A nanobody against a DUF6455 protein from Yoonia sediminilitoris

The target was a DUF6455 domain-containing protein from Yoonia sediminilitoris, possibly a single domain of it. Its site was largely helical, mixed hydrophobic and polar side chains, and included the amino-terminal tail.

Target sequence: MKPMGEPRKHYWQVLKMANATGTPLQAAFEDGDLGSADFADLITKCQRCPQPEKCSVILDRVRKLPDTPDFCPNRETYARLRRQA

Starting nanobody: QVQLQESGGGLVQAGGSLRLSCAASGTRSIIVEMGWYRQAPGKEREFVATIFVTGSTDYADSVKGRFTISRDNAKNTVYLQMNSLKPEDTAVYYCAVILLLNLARPYWGQGTQVTVSS

Residues were numbered sequentially along each chain, without an antibody numbering scheme. Each mutant was built on the best binder so far, the working design, and compared with it. All structures and binding effects came from computation rather than experiment.

Given Asp58→Asn in CDR2 and Ala96→Leu in CDR3, the binder was predicted to bind worse, and the mutant was dropped. Asp58 had formed a salt bridge with target Lys2, while Ala96 had grazed target Met1. The mutant could not be placed reliably, so either lost charge or added bulk may have been responsible.

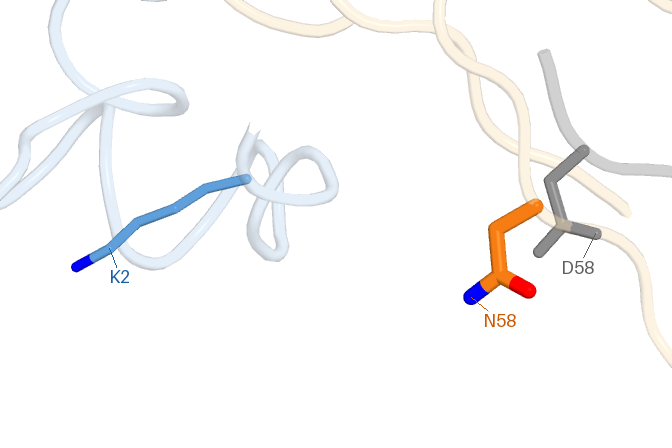
Asp58→Asn beside target Lys2, with the old side chain gray, the new one orange and target residues blue. Each close-up shows one of several predicted models, with close polar atoms joined by dashes; the discussion ignores those that don't recur across predictions.

With Thr50→Ile in CDR2 and Leu101→Phe in CDR3, predicted binding went up, and this mutant became the working design. Leu101 had rested against target Gln26; the larger ring also reached target Leu25, plausibly burying more hydrophobic surface. Position 50 went from no consistent contact to brushing target Met4. Binder Val32 and Glu33 gained contacts with target Tyr11, while binder Phe52 lost its own.

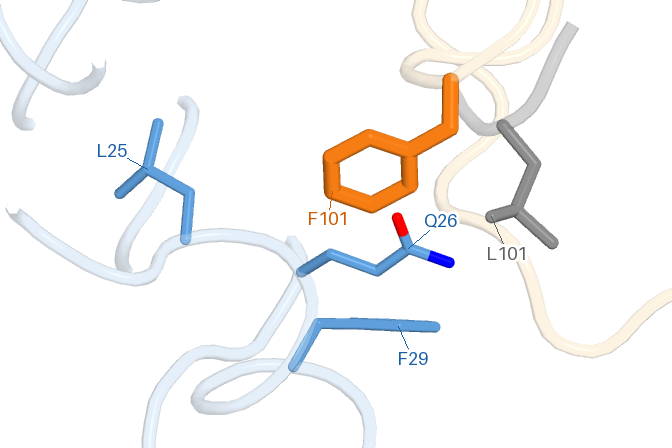
Leu101→Phe with target Leu25, Gln26 and Phe29.

The model suggested that Ile30→Gln in CDR1 and Leu100→Tyr in CDR3 left affinity far lower, and both were discarded. Ile30 had lain against target Phe29, Ser36 and Phe39, and Leu100 against target Leu15 and Phe39. No dependable complex emerged. This greasy patch may have suited neither a polar amide nor a bulky phenol.

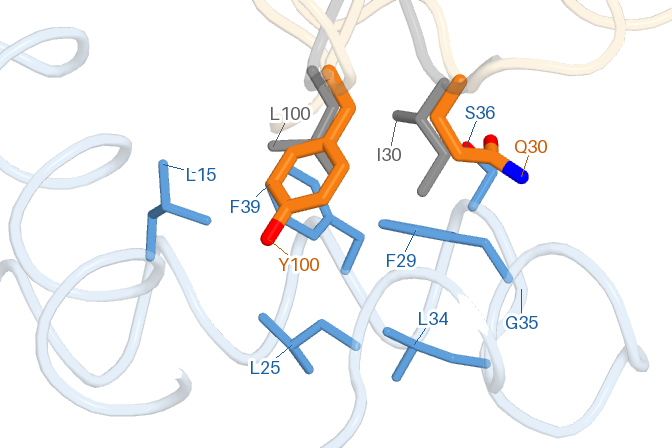
Ile30→Gln and Leu100→Tyr around target Leu15, Phe29 and Phe39.

Swapping in Glu33→Met in CDR1 and Leu103→Ile in CDR3 made a much weaker predicted binder, which was set aside. Glu33 had made a salt bridge to target Arg8 and a hydrogen bond to target Tyr11, chemistry that methionine could not reproduce. Leu103 had nestled against target Tyr11, Trp12 and Leu15. The mutant's position was uncertain, and neither replacement could be singled out.

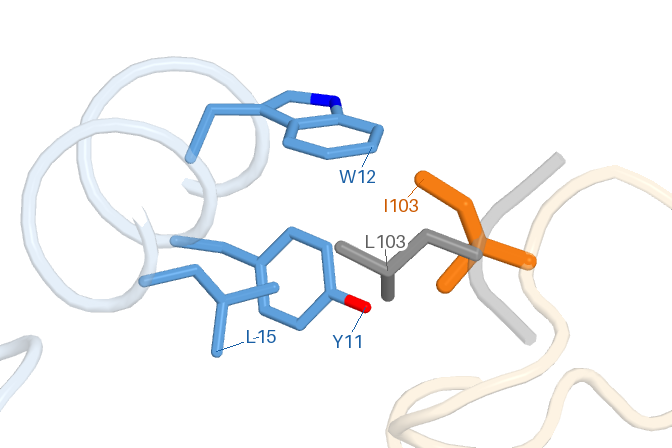
Leu103→Ile with target Tyr11, Trp12 and Leu15.

Given Glu33→Ile and, in CDR2, Phe52→Leu, the binder was expected to bind far worse, and neither was kept. The carboxylate facing target Arg8 was again removed, along with a ring that had covered target Glu6 and Pro7. No credible arrangement was found, but the repetition cast suspicion on losing Glu33.

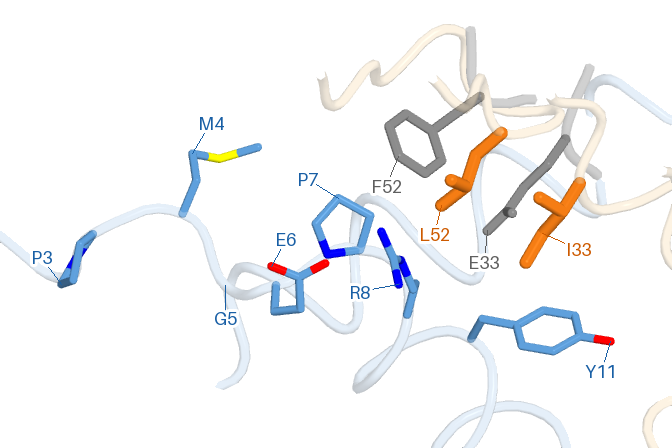
Phe52→Leu and Glu33→Ile near target Glu6, Pro7, Arg8 and Tyr11.

With Phe52→Met and Leu103→Phe, computed binding went down, and the working design stood. Met52 touched target Pro7 but no longer Glu6. Phe103 stayed against target Tyr11 and Trp12, trading Leu15 for Arg8. Binder Val32 also lost its backbone hydrogen bond to Tyr11, suggesting a disturbed fit around that ring.

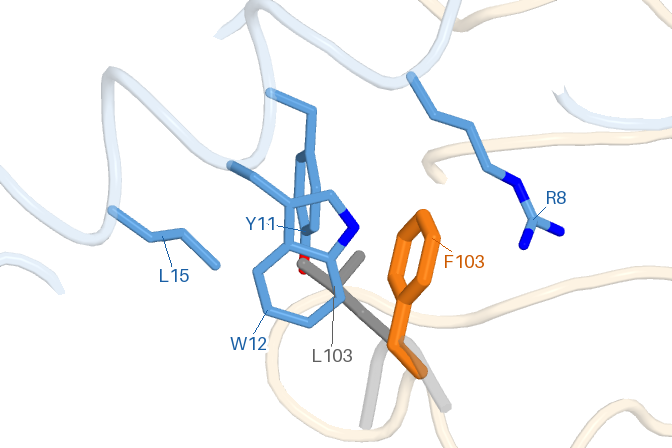
Leu103→Phe with target Arg8, Tyr11, Trp12 and Leu15.

The model put affinity far lower after Val32→Gly in CDR1, which was rejected. Valine had contacted target Tyr11 and Phe39 while its backbone hydrogen-bonded to Tyr11. The mutant had no trustworthy placement. Glycine probably left a cavity between the aromatic rings and loosened the loop.

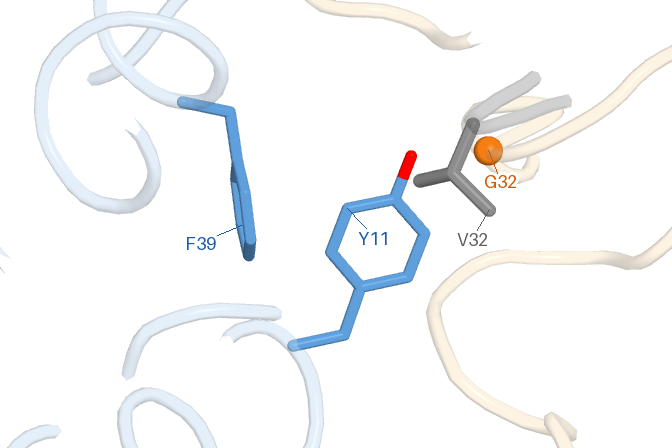
Val32→Gly with target Tyr11 and Phe39.

Swapping in Leu100→Val left an about equally good binder in the prediction, so leucine stayed. The shorter side chain held on to target Phe39 but lost target Leu15, which binder Phe101 picked up, perhaps in compensation. Binder Val53 slipped off Phe39 with no evident net cost.

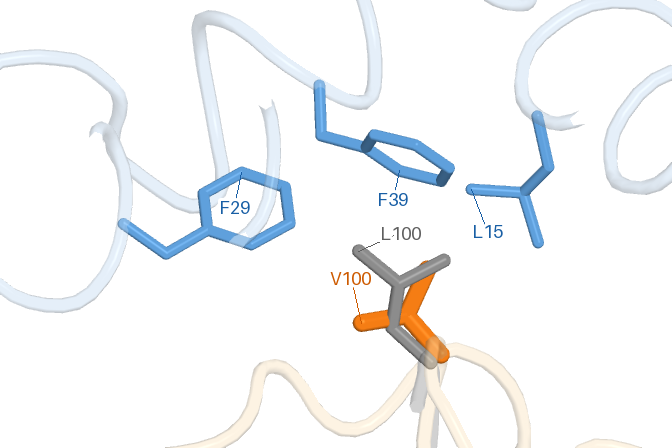
Leu100→Val with target Leu15, Phe29 and Phe39.

Given Thr54→Ser in CDR2 and Phe101→His, the binder was predicted to bind far worse, and both were abandoned. Thr54 had leaned on target Ile43, and Phe101 on target Leu25 and Gln26. Both replacements reduced hydrophobic surface, a possible cause, although the complex was too uncertain to inspect.

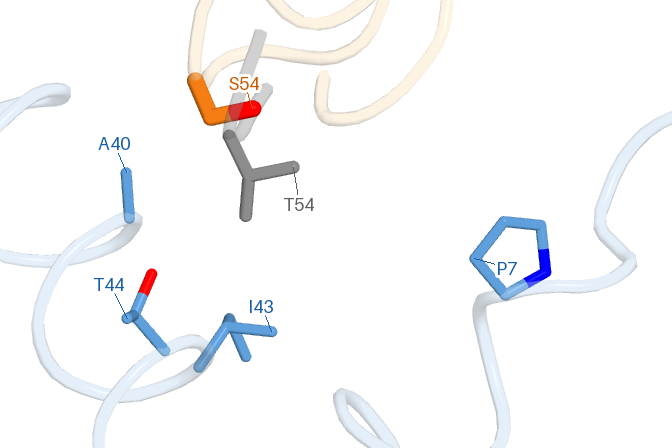
Thr54→Ser near target Pro7, Ala40, Ile43 and Thr44.

With Thr54→Ile, modelled binding stayed about level, and threonine was retained. Isoleucine added target Pro7 and Ala40 to the existing contact with Ile43, while binder framework residue Tyr37 lost target Met1. Wider contact here brought no apparent gain.

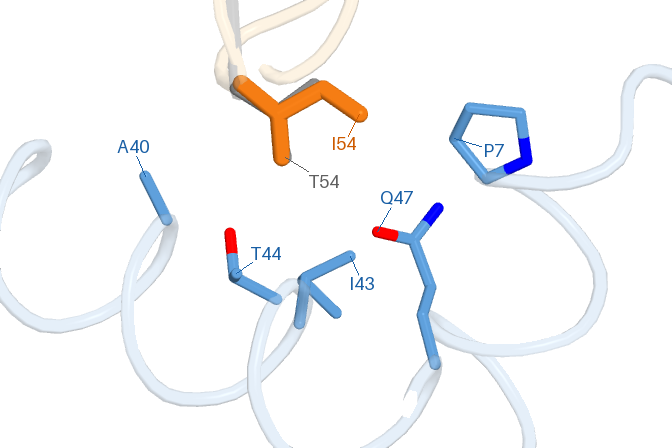
Thr54→Ile with target Pro7, Ala40 and Ile43.

The model left affinity roughly where it was after Pro106→Thr in CDR3, which was not adopted. Proline had touched target Met1, whereas threonine found no lasting partner. That contact with the tip of the chain therefore seemed dispensable.

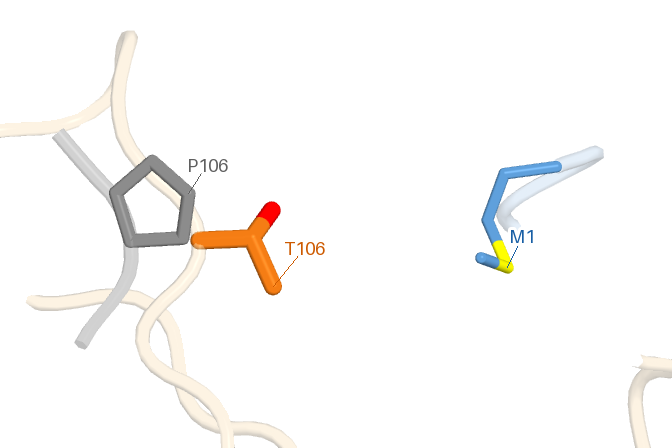
Pro106→Thr beside target Met1.

Swapping in Phe52→Tyr made a stronger predicted binder, which became the working design. Phenylalanine had contacted target Glu6 and Pro7; tyrosine kept only Pro7. Aromatic rings commonly sit well against proline, but the added hydroxyl made no identified hydrogen bond, and the contacts did not explain the gain.

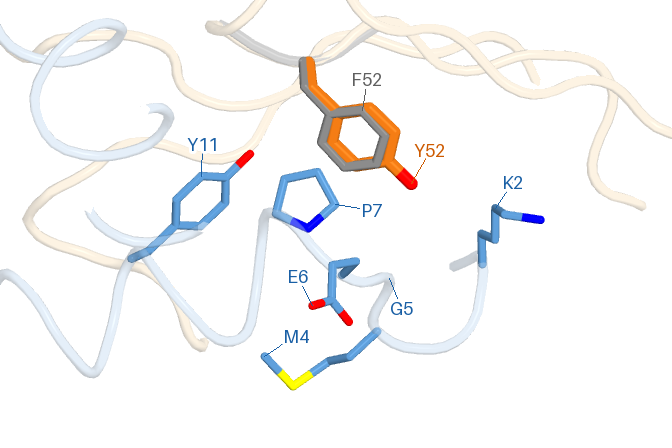
Phe52→Tyr near target Glu6, Pro7 and Tyr11.

Given Arg28→Tyr in CDR1, the binder was expected to bind better, and the replacement was carried forward. Arginine had skimmed target Phe29 and Glu30, and tyrosine merely skimmed Phe29. However, binder Ser29 now met target Phe29, and binder Ile30 reached target Leu34 and Gly35. The benefit may have come indirectly, through a better-seated loop.

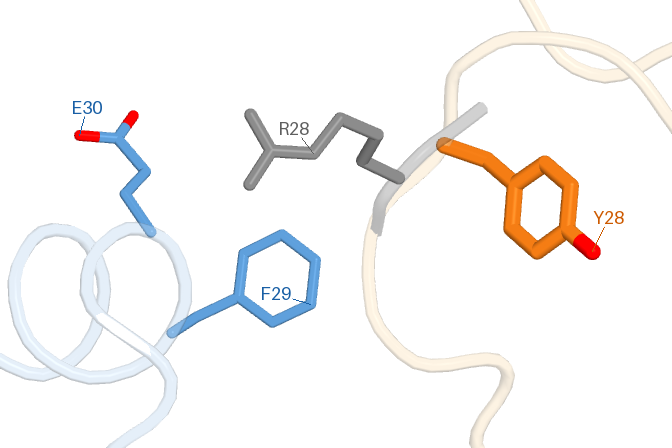
Arg28→Tyr with target Phe29 and Glu30.

With Phe101→Thr, predicted binding fell steeply, and phenylalanine was retained. The ring had spanned target Leu25, Gln26 and Phe29, whereas threonine hardly reached Gln26. The newly gained contacts of binder Ser29 and Ile30 vanished too, suggesting that the ring both covered hydrophobic surface and supported CDR1.

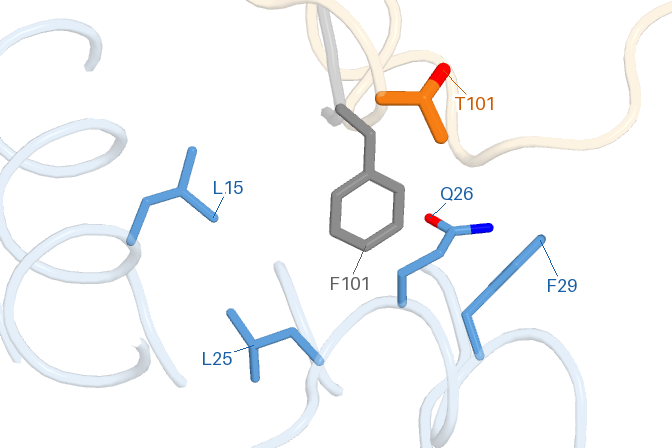
Phe101→Thr with target Leu25, Gln26 and Phe29.

The model suggested that Tyr28→Ser with Leu103→Ile left affinity far lower, and the pair was discarded. Ser28 grazed target Phe29 as tyrosine had, and Ile103 kept target Tyr11, Trp12 and Leu15. Yet binder Ser29 lost target Phe29, and binder Ile30 lost target Leu34. Poorer seating of CDR1 or isoleucine's different branching could have been responsible.

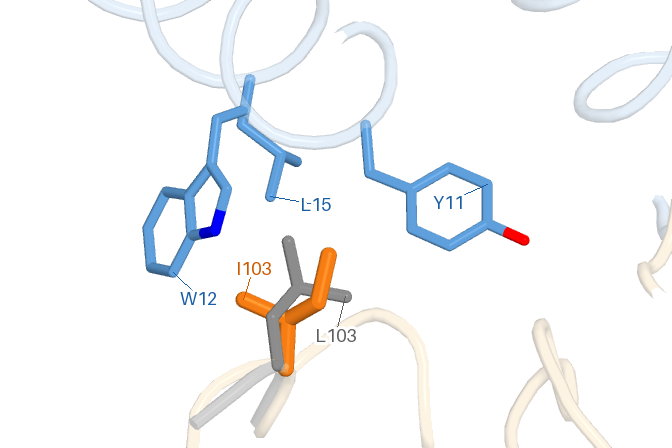
Leu103→Ile against target Tyr11, Trp12 and Leu15.

Swapping in Glu33→Tyr and Asp58→Tyr gave a much weaker computed binder, which was dropped. Tyr33 lay against target Met4 and Tyr11, and Tyr58 against target Lys2, but the salt bridges to Arg8 and Lys2 and the Glu33 hydrogen bond to Tyr11 were gone. New nonpolar contacts apparently could not replace the charge pairing.

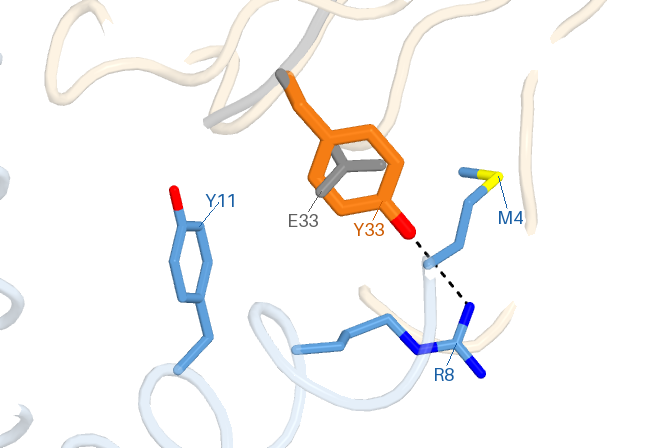
Glu33→Tyr with target Met4, Arg8 and Tyr11.

Given the reversion Ile50→Thr, the binder was predicted to bind about the same, so isoleucine remained. It had only brushed target Lys2 and Arg8, while threonine settled against Lys2. This indifference suggested that Leu101→Phe had supplied most of their earlier joint gain, although the surrounding design had since changed.

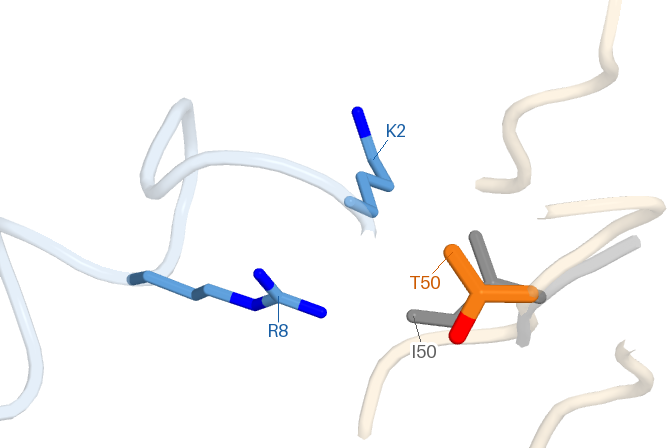
Ile50→Thr near target Lys2 and Arg8.

With Tyr28→Ile and Glu33→Lys, modelled binding dropped sharply, and neither was kept. Position 28 still just touched target Phe29. Lys33 hydrogen-bonded to the backbone of target Glu6, giving up the glutamate's bonds to Arg8 and Tyr11. A positive charge near Arg8 was probably unfavorable, though losing Tyr28 may have contributed.

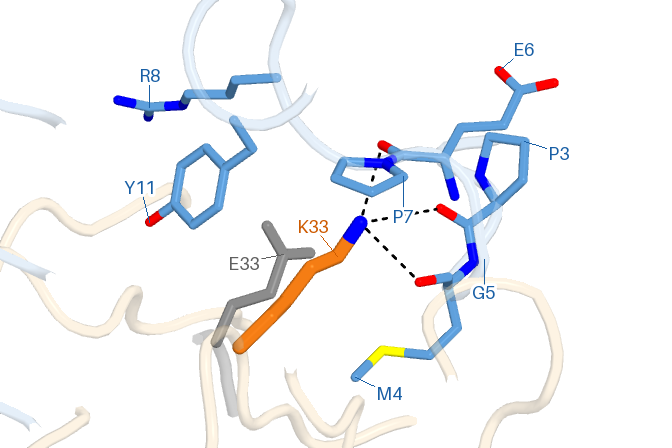
Glu33→Lys near target Glu6, Arg8 and Tyr11.

The best design overall carried Arg28→Tyr, Thr50→Ile, Phe52→Tyr and Leu101→Phe. It was predicted to bind far better than the starting nanobody, with moderate confidence in its modelled interface.

Final nanobody: QVQLQESGGGLVQAGGSLRLSCAASGTYSIIVEMGWYRQAPGKEREFVAIIYVTGSTDYADSVKGRFTISRDNAKNTVYLQMNSLKPEDTAVYYCAVILLFNLARPYWGQGTQVTVSS

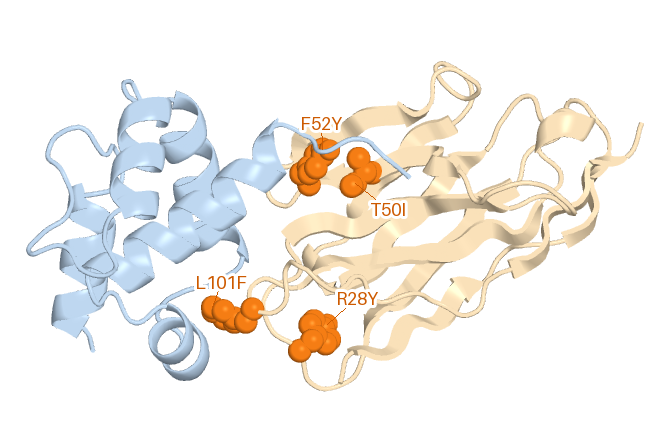
The final complex, with the target pale blue, the binder pale orange and side chains differing from the start as orange spheres.

For this target, the predictions favored hydrophobic cover of the helices, flanked by acidic residues. The clearest needs were binder Val32 against target Tyr11 and Phe39, and a large nonpolar ring at binder position 101 over target Leu25, Gln26 and Phe29. Tyrosine was preferred at binder position 52, against target Pro7, and at 28, where it seemed to help seat CDR1. Binder Ile30, Leu100 and Leu103 completed the hydrophobic face, with valine tolerated at 100, while positions 50, 54 and 106 accepted the individual replacements tried.

The predictions also favored keeping binder Glu33 opposite target Arg8 and Tyr11, and binder Asp58 opposite target Lys2. Every mutant lacking either acid fared worse, although each carried a second replacement, as did those altering Ile30 or Leu103. The changes to avoid were removing or reversing those charges, stripping the side chain from position 32, and putting a small polar residue at 101.